The binder covers a mostly helical face of a putative TetR family transcriptional regulator from Mycobacteriales, along with a neighbouring glycine-rich loop. On this face, charged side chains surround small hydrophobic patches. The binder is a nanobody (VHH), numbered sequentially along its chain, as is the target. All structures, and all verdicts on whether binding rises, falls or holds, are computed rather than measured.

Target sequence: MTSASAPVKPMRADARRNYDKIVSTAAEAFRESGIDASLDEIAKRAGVGPGTLYRHFPTRETLIAAAMRQETGRLLEFGDRDSGVGEGGASGPGEKLIDWLAALSRHVASYQGLPEVITAAARDRESPLFTSCSDLRNVGAGLLASAQEAGEIRADLTVDEVFTLANMVALGESCVESRRLLALAVEGIRPRADS

Starting binder: QVQLQESGGGLVQAGGSLRLSCAASGSLSDFLFVDWDRQAPGKQRELVATIYGGGGTDYADSVKGRFTISRDNAKNTVYLQMNSLKPEDTAVYYCNAVPLSVSESDSDYWGQGTQVTVSS

Modelled complex:
Amino acid sequence: MTSASAPVKPMRADARRNYDKIVSTAAEAFRESGIDASLDEIAKRAGVGPGTLYRHFPTRETLIAAAMRQETGRLLEFGDRDSGVGEGGASGPGEKLIDWLAALSRHVASYQGLPEVITAAARDRESPLFTSCSDLRNVGAGLLASAQEAGEIRADLTVDEVFTLANMVALGESCVESRRLLALAVEGIRPRADS
Amino acid sequence: QVQLQESGGGLVQAGGSLRLSCAASGSLSDFLFVDWDRQAPGKQRELVATIYGGGGTDYADSVKGRFTISRDNAKNTVYLQMNSLKPEDTAVYYCNAVPLSVSESDSDYWGQGTQVTVSS
Repeated sequence: MTSASAPVKPMRADARRNYDKIVSTAAEAFRESGIDASLDEIAKRAGVGPGTLYRHFPTRETLIAAAMRQETGRLLEFGDRDSGVGEGGASGPGEKLIDWLAALSRHVASYQGLPEVITAAARDRESPLFTSCSDLRNVGAGLLASAQEAGEIRADLTVDEVFTLANMVALGESCVESRRLLALAVEGIRPRADS
Repeated sequence: QVQLQESGGGLVQAGGSLRLSCAASGSLSDFLFVDWDRQAPGKQRELVATIYGGGGTDYADSVKGRFTISRDNAKNTVYLQMNSLKPEDTAVYYCNAVPLSVSESDSDYWGQGTQVTVSS
């Protein structure tokens, strides 16, 4: 599976501006109203006709995928450097993975309805949502590999399981439940005692 | 029981700066993350910035580039440096800490808040 730099035909400058406006407007609307936000209202806010939106994004899922891809920049750069003061040493690779897992789960949870759509899409490697996450999977795989090499995260964990755990935390029905699920996930991914 | 105390709020002119502090009575290493939230009169609380246990940070779009969250583990204190303040930043600012251990309380720890007022 991959859509490494999925080939997008070169667009005219005006079409690219419309595409970018639609995606940015969609990301805002999904944050405000969840992933069921009205596509007609998104088109209106973006200043484009519904036909223009539909031409770029034939389905709601394709627009969700594009909006989520735009938002991944924070997660791609997450944890590179401790920006605080105090501990002096860099956080270990295990802590970086844990930070990333927590941030990913909170990101998914911030869009009402998204955890459920991700759950449904997990069984379809051709879905736009699944394929649009390849950059995040590469970052997650790198963080996981580094943590496992350092002996700080259990050796048998897969990157798909990290994503599944983040989504399960995001499915929590309350802040208290999600916090507890995150704490359990963090404990569960620590190295096993080879007893 | 962990206590959180915010300080550093006040009245400031637009374009000015403030630094908020959130002092914890326990070790910062006991938390998955610490948030700064704010609540303007008549509005819902809004997440402003997060610092995670491993040092990662995240910001609301409305403050990105102007605010910086940081911590000093030796002092068990989280800071929010607020630059280029706008009247829209006027709010009560709260720190909130989420425990690392499953065996801790069912609820997060919250401070009492510190008022920030930005005059135009």

In the starting model, the binder's CDR2 lies against target Asp99, CDR1 meets target Arg106, and CDR3 reaches target Arg179, Ala183 and Leu184. Each step makes one or more replacements in the parent, the best design so far, which changes only when a variant outranks it.

Against the target, p.Gly54Asp makes for a far worse predicted binder. In the parent, this CDR2 glycine hydrogen-bonds through its backbone to target Ser91 and Asp99. The variant has no reliable pose, perhaps because the site has little room for a side chain, particularly one sharing the charge of Asp99.

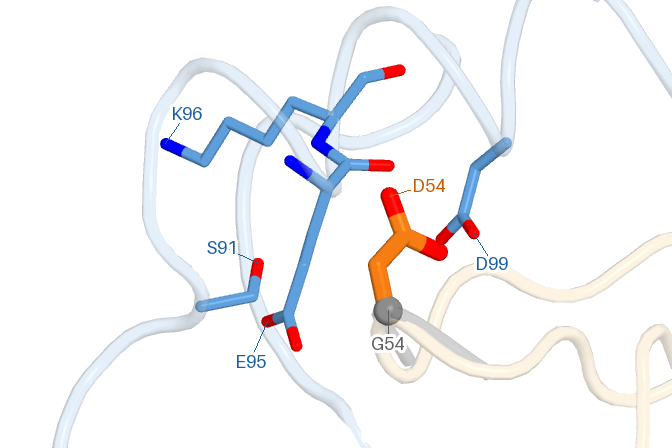
The p.Gly54Asp variant overlaid on the parent's pose near target Ser91, Glu95, Lys96 and Asp99, with the old side chain gray, the new one orange and target residues blue. Throughout, dashed lines are the polar contacts of just the one model drawn; the text counts only contacts that most of the models share.

If p.Ser101Asp is tested, it is expected to come out about level with the parent. The CDR3 serine only grazes target Ala183 and the aspartate makes no lasting contact, so little seems to be at stake here.

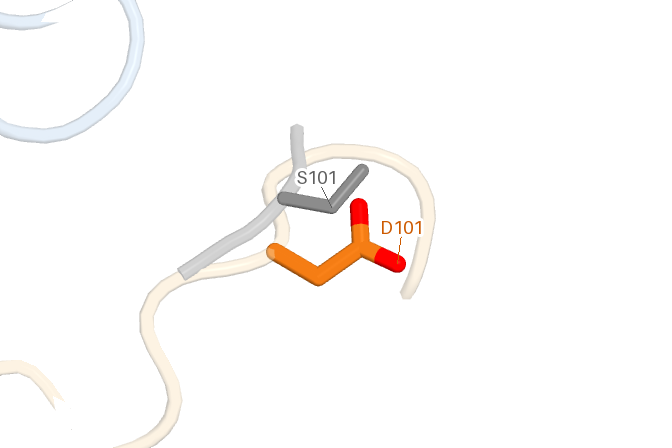
The binder's p.Ser101Asp, with no target residue close enough to draw.

The p.Gly55Lys/p.Gly56Leu/p.Asp58Asn variant's predicted affinity sinks far below the parent's. In CDR2, Lys55 reaches target Gly88 and Leu56 rests on target Phe78 and Asp99, both keeping the glycines' backbone bonds to Asp99. However, Asn58 reduces a salt bridge with target Arg74 to a hydrogen bond and packing, the pose shifts, and binder Tyr52 leaves Phe78. No single replacement can be blamed.

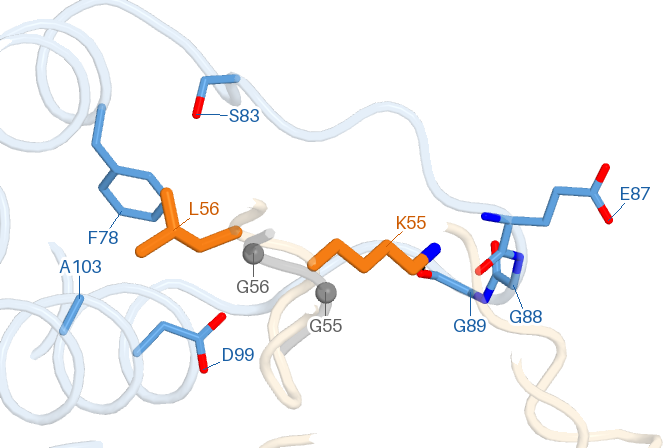
Replacements p.Gly55Lys and p.Gly56Leu amid target Phe78, Ser83, Gly88 and Asp99.

For p.Gly54Leu, the prediction is a much poorer binder. The glycine's backbone bonds to target Ser91 and Asp99 again give way to an uncertain pose. Leucine is uncharged, which suggests that the obstacle is bulk, or a backbone shape that suits glycine.

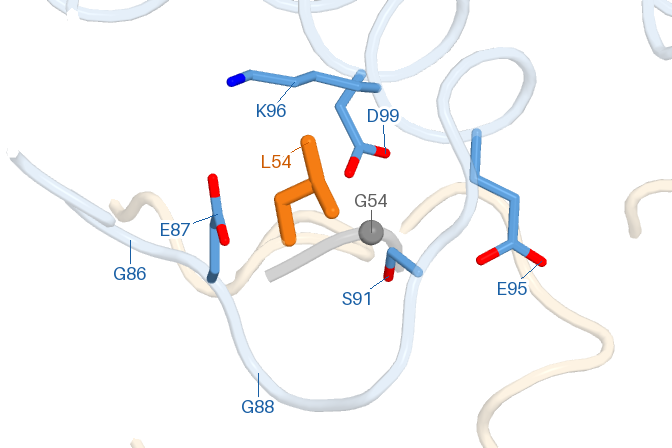
The binder's p.Gly54Leu beside target Ser91, Glu95, Lys96 and Asp99.

If tested, p.Asp35Asn/p.Tyr52Met/p.Asp108Arg is expected to fall far behind the parent. It removes the charges that pair Asp35 in CDR1 with target Arg106 and Asp108 in CDR3 with target Arg179. It also removes the CDR2 ring that lies across target Phe78, Asp99, Ala102, Ala103 and Arg106. No dependable pose emerges, and the three losses cannot be separated.

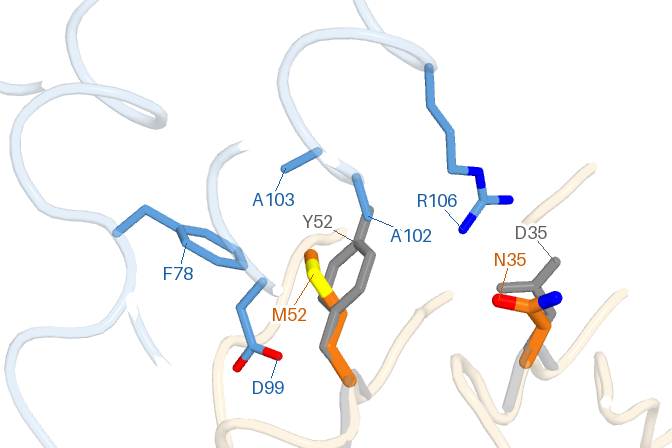
Replacements p.Tyr52Met and p.Asp35Asn overlaid on the parent's pose near target Phe78, Asp99 and Arg106.

With p.Tyr52Arg, computed affinity drops far below the parent's. The tyrosine's broad contact is gone and the model settles on no clear pose. A flexible, charged chain probably cannot cover the target's Phe78, Ala102 and Ala103 as a flat ring does, and target Arg106 may repel it.

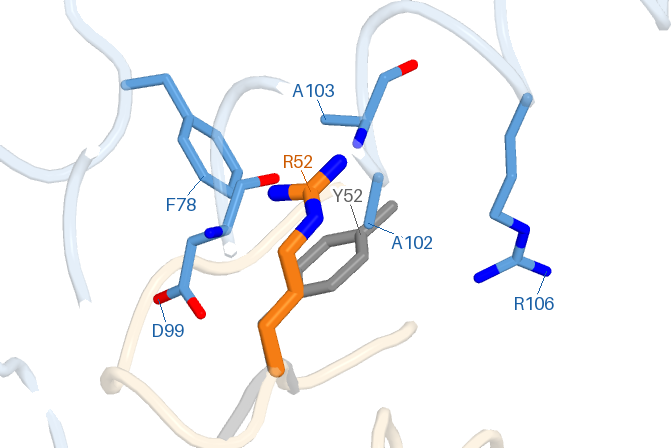
The p.Tyr52Arg variant overlaid on the parent's pose at target Phe78, Asp99, Ala102, Ala103 and Arg106.

Against the target, p.Thr57Pro makes for a far weaker modelled binder. The CDR2 threonine only brushes target Phe78 and Ser83, as the proline does target Arg81, but binder Gly55 and Gly56 lose their backbone bonds to target Asp99. Proline's constrained backbone probably bends the loop out of its bonding shape.

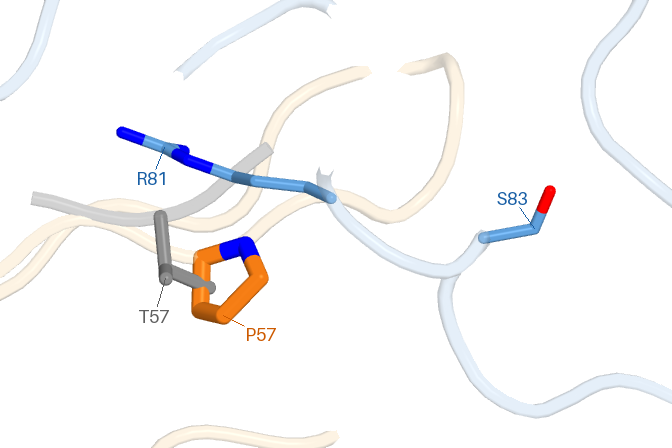
The binder's p.Thr57Pro near target Arg81 and Ser83.

If p.Glu104Arg is tested, it is expected to come out ahead of the parent. The CDR3 glutamate has no stable contact, whereas the arginine lies against target Arg180. Despite their like charges, arginines can stack their flat ends or pack their long stems, which may explain the gain. This variant becomes the parent.

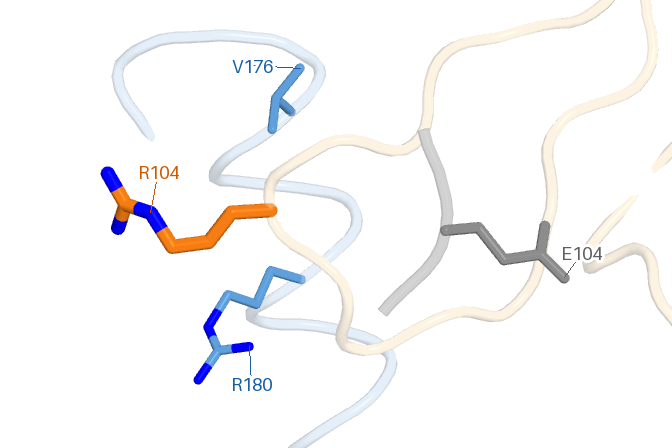
The binder's p.Glu104Arg near target Val176 and Arg180, with the old binder overlaid on the new pose.

The p.Pro99Leu variant's predicted affinity slips below the parent's. The proline packs against target Arg179, which the leucine hardly reaches, and binder Asp106 loses its backbone bond to that arginine. Proline may be holding CDR3 in a useful shape.

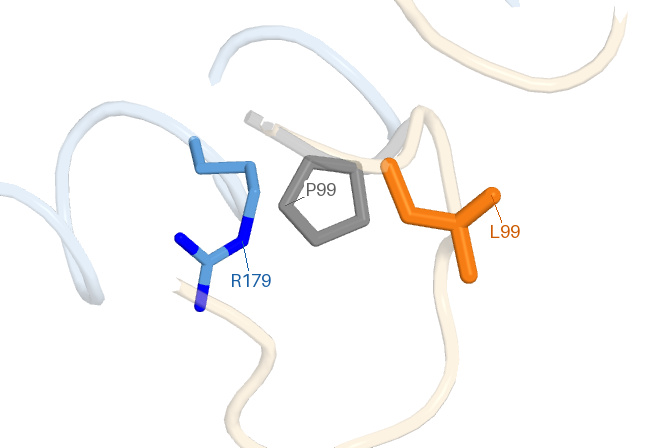
The binder's p.Pro99Leu beside target Arg179.

For p.Gly56Asn/p.Asp58Glu/p.Val98Leu, the prediction is a better binder. Asn56 keeps the backbone bond to target Asp99, adds hydrogen bonds to target Ser83 and Asp99, and packs against Asp99 and Phe78. Asp58 only skims target Arg74, Leu75 and Leu76 in this parent, while the longer Glu58 rests on target Phe78 and hydrogen-bonds to His107. Leu98, like the valine, lies on target Arg179.

The pose shifts, bringing binder Leu32 onto target Val186 and the Gly53 backbone to target Asp99, while binder Pro99 eases off Arg179. The gain belongs to the set, and all three replacements carry forward.

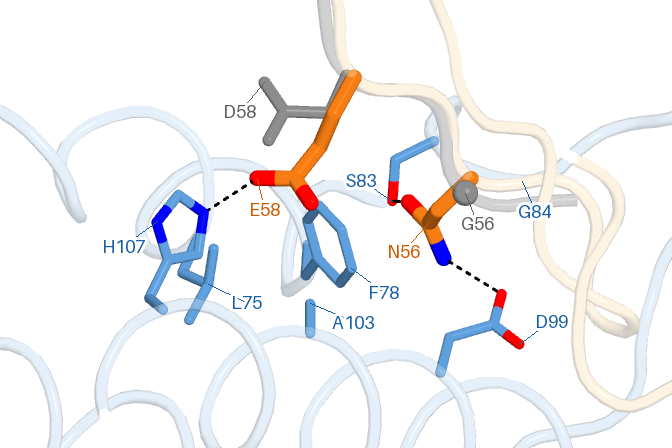
Replacements p.Gly56Asn and p.Asp58Glu among target Phe78, Ser83, Asp99 and His107.

If tested, p.Thr50Leu/p.Pro99Asn/p.Ser103Gly is expected to trail the parent by a wide margin. In CDR2, Leu50 presses on target Arg106, which the threonine only grazes. That arginine loses its salt bridge to binder Asp35 and bonds to binder Tyr52 and Glu58 instead. Glu58 leaves target Phe78 and binder Leu32 leaves target Val186. In CDR3, Asn99 gives up a faint touch on target Ala183, and Gly103 lacks the serine's backbone bond to target Arg180. The new bonds apparently do not cover these losses.

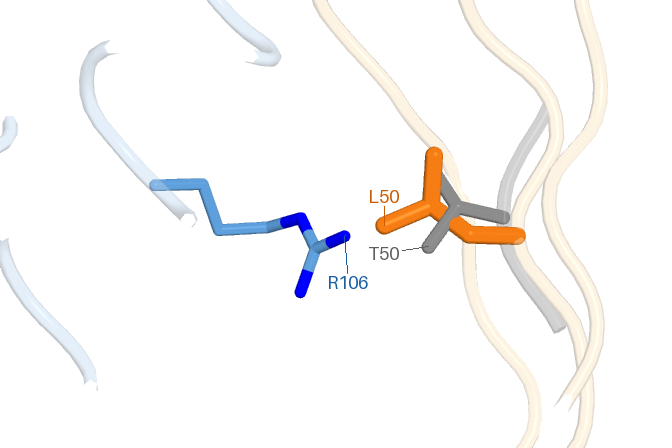
The binder's p.Thr50Leu beside target Arg106.

With p.Asp35Asn/p.Gly54Ala/p.Leu100Val, computed affinity falls below the parent's. Asn35 holds target Arg106 by a hydrogen bond in place of a salt bridge, though binder Thr50 and Tyr52 now bond to it too. Ala54 packs against target Glu95, Lys96 and Asp99 but loses the bond to Ser91, and binder Gly55 and Asn56 lose their backbone bonds to Asp99. Position 100 in CDR3 stays peripheral. Even a methyl group at 54 may unseat the loop, although this step does not isolate it.

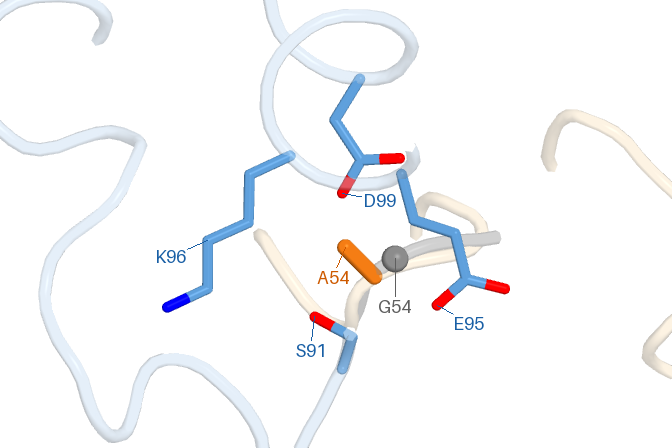
The binder's p.Gly54Ala among target Ser91, Glu95, Lys96 and Asp99.

Against the target, p.Phe33Leu/p.Glu58Asp/p.Asp106Asn makes for a weaker predicted binder. Leu33 in CDR1 still lies on target Arg106, and binder position 106 has no lasting contact either way. The shorter Asp58 trades target Phe78 and His107 for a salt bridge with Arg74. Binder Thr50 and Asp61 gain bonds to target Arg106 and Arg31 respectively, but binder Gly53 releases target Asp99. Glutamate's reach may matter more than the added charge pairs.

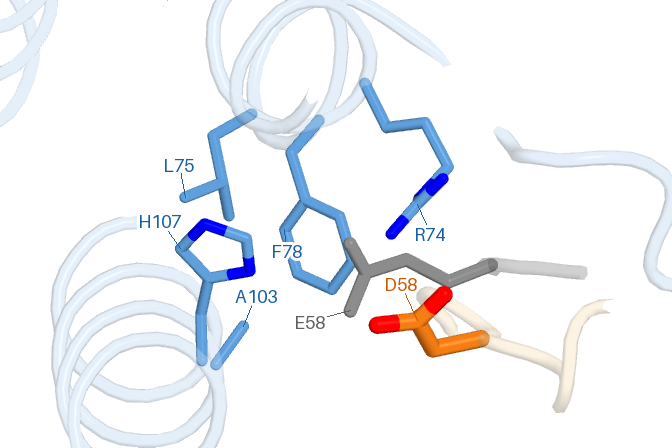
The binder's p.Glu58Asp near target Arg74, Phe78 and His107.

If p.Glu58Asp/p.Leu98Glu/p.Arg104Glu is tested, it is expected to land far behind the parent. It shortens the side chain that reaches target Phe78 and His107, makes the hydrophobic contact on target Arg179 acidic, and reverses the charge that skims target Arg180. With no reliable pose, the cause is unclear, but placing acids near these arginines is evidently not enough.

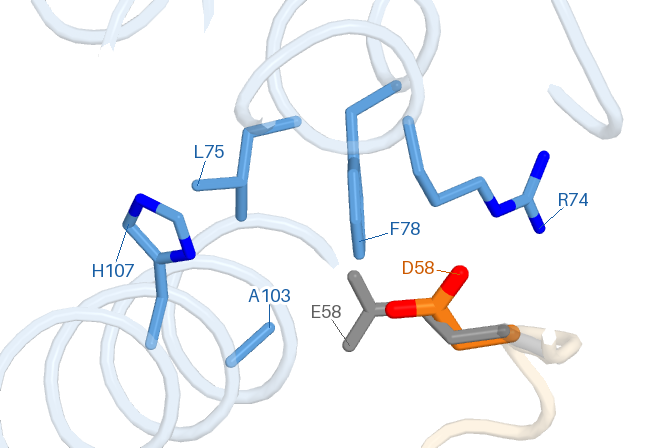
The p.Glu58Asp replacement with target Arg74, Leu75, Phe78 and His107.

The p.Leu98Phe/p.Leu100Arg/p.Ser103Asn variant's predicted affinity rises above the parent's. Phe98 keeps the contact with target Arg179, offering a ring that suits arginine's flat, charged end. Where Leu100 only brushes target Ala183, Val186 and Arg190, Arg100 forms a salt bridge with target Glu95, though it also sits near the like-charged Arg190. Asn103 loses the serine's backbone bond to target Arg180, while binder Gly54 gains one to target Lys96. The three carry forward together, their individual shares unknown.

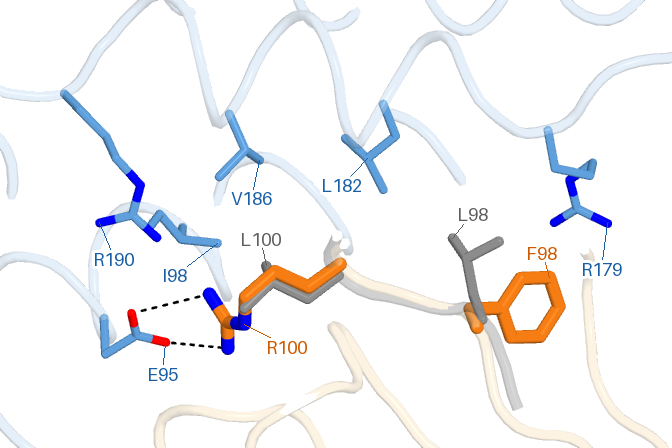
Replacements p.Leu100Arg and p.Leu98Phe near target Glu95, Arg179 and Arg190.

For p.Gly55Leu/p.Glu58Ile/p.Pro99Asn, the prediction is a far poorer binder. In the parent, the Gly55 backbone bonds to target Val85 and Asp99, Glu58 bonds to target His107, and Pro99 grazes target Ala183. The variant has no convincing pose. Leucine may crowd the turn, and isoleucine cannot supply glutamate's hydrogen bond.

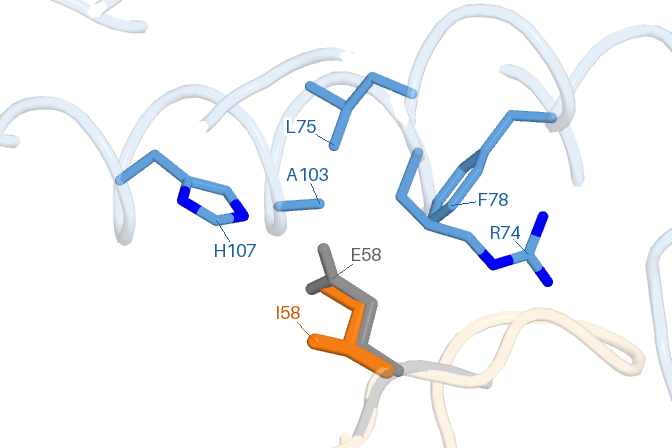
The p.Glu58Ile replacement overlaid on the parent's pose near target Arg74, Phe78 and His107.

If tested, p.Gly55Asn is expected to come out far behind the parent. The asparagine keeps neither backbone bond, to target Val85 or Asp99, and binder Thr57 loses its backbone bond to target Arg74. Together with the lysine and leucine variants, this suggests that the turn needs glycine's small size or flexibility.

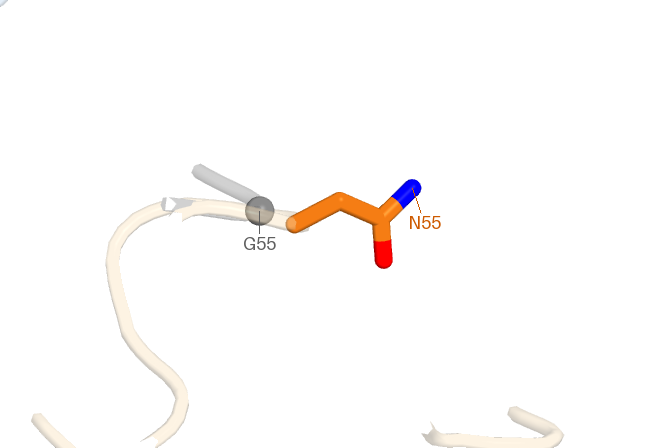
The binder's p.Gly55Asn, with the old binder overlaid on the new pose and no target residue close enough to draw.

With p.Asn56Glu, computed affinity stays about level with the parent's. Glutamate keeps the packing on target Phe78 and Asp99 and the backbone bond to Asp99. It exchanges asparagine's other hydrogen bonds, to Ser83 and Asp99, for a salt bridge with target Arg74 and a bond to the target's Gly79 backbone, while binder Tyr52 leaves Phe78. The gains and losses appear to cancel, and Asn56 stays.

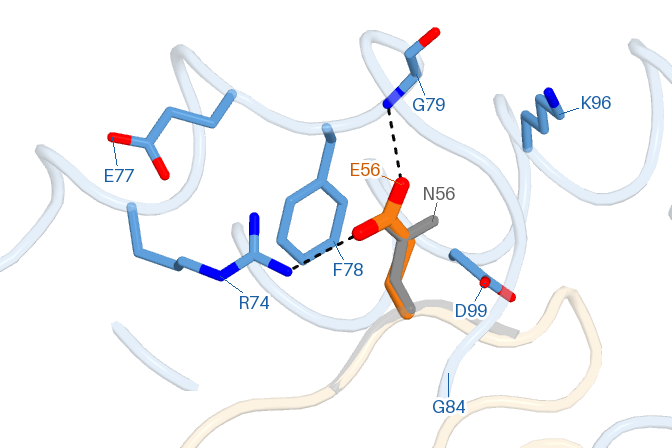
The binder's p.Asn56Glu among target Arg74, Phe78, Gly79 and Asp99.

The best design overall is p.Gly56Asn/p.Asp58Glu/p.Val98Phe/p.Leu100Arg/p.Ser103Asn/p.Glu104Arg relative to the start. It is predicted to bind far better than the starting binder, with a confidently modelled interface.

Final binder: QVQLQESGGGLVQAGGSLRLSCAASGSLSDFLFVDWDRQAPGKQRELVATIYGGGNTEYADSVKGRFTISRDNAKNTVYLQMNSLKPEDTAVYYCNAFPRSVNRSDSDYWGQGTQVTVSS

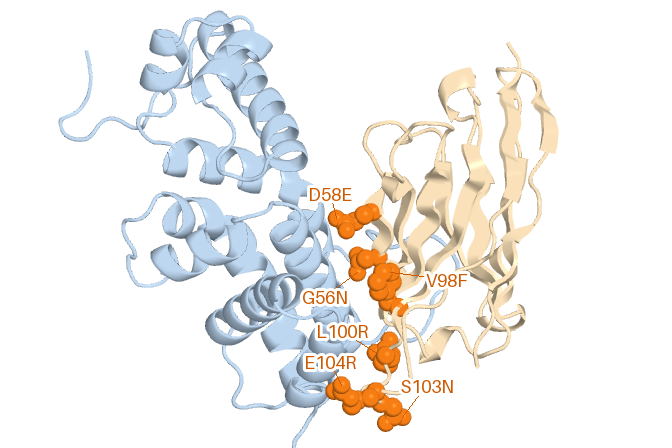
The whole final complex, with the target pale blue, the binder pale orange and side chains that differ from the start shown as orange spheres.

The predictions favor a CDR2 that presents its backbone to target Asp99, with glycine at binder positions 54 and 55 and the Tyr52 ring over the target's Phe78, Ala102 and Ala103. Position 56 accepts asparagine or glutamate, and the better designs have glutamate at 58, long enough to reach target His107. In CDR1, they keep Asp35 and Phe33 against target Arg106, and Leu32 on target Leu182, Ala183 and Val186.

In CDR3, the favored pattern is a hydrophobic or aromatic residue at 98 and Asp108 against target Arg179, proline at 99, and Val102 on target Ala183 and Leu184. Arginine at 100 pairs with target Glu95, and arginine at 104 lies along target Arg180, the only gain traced to a single replacement. The predictions argue against side chains at 54 or 55, arginine at 52, proline at 57, and choosing residues by charge pairing alone.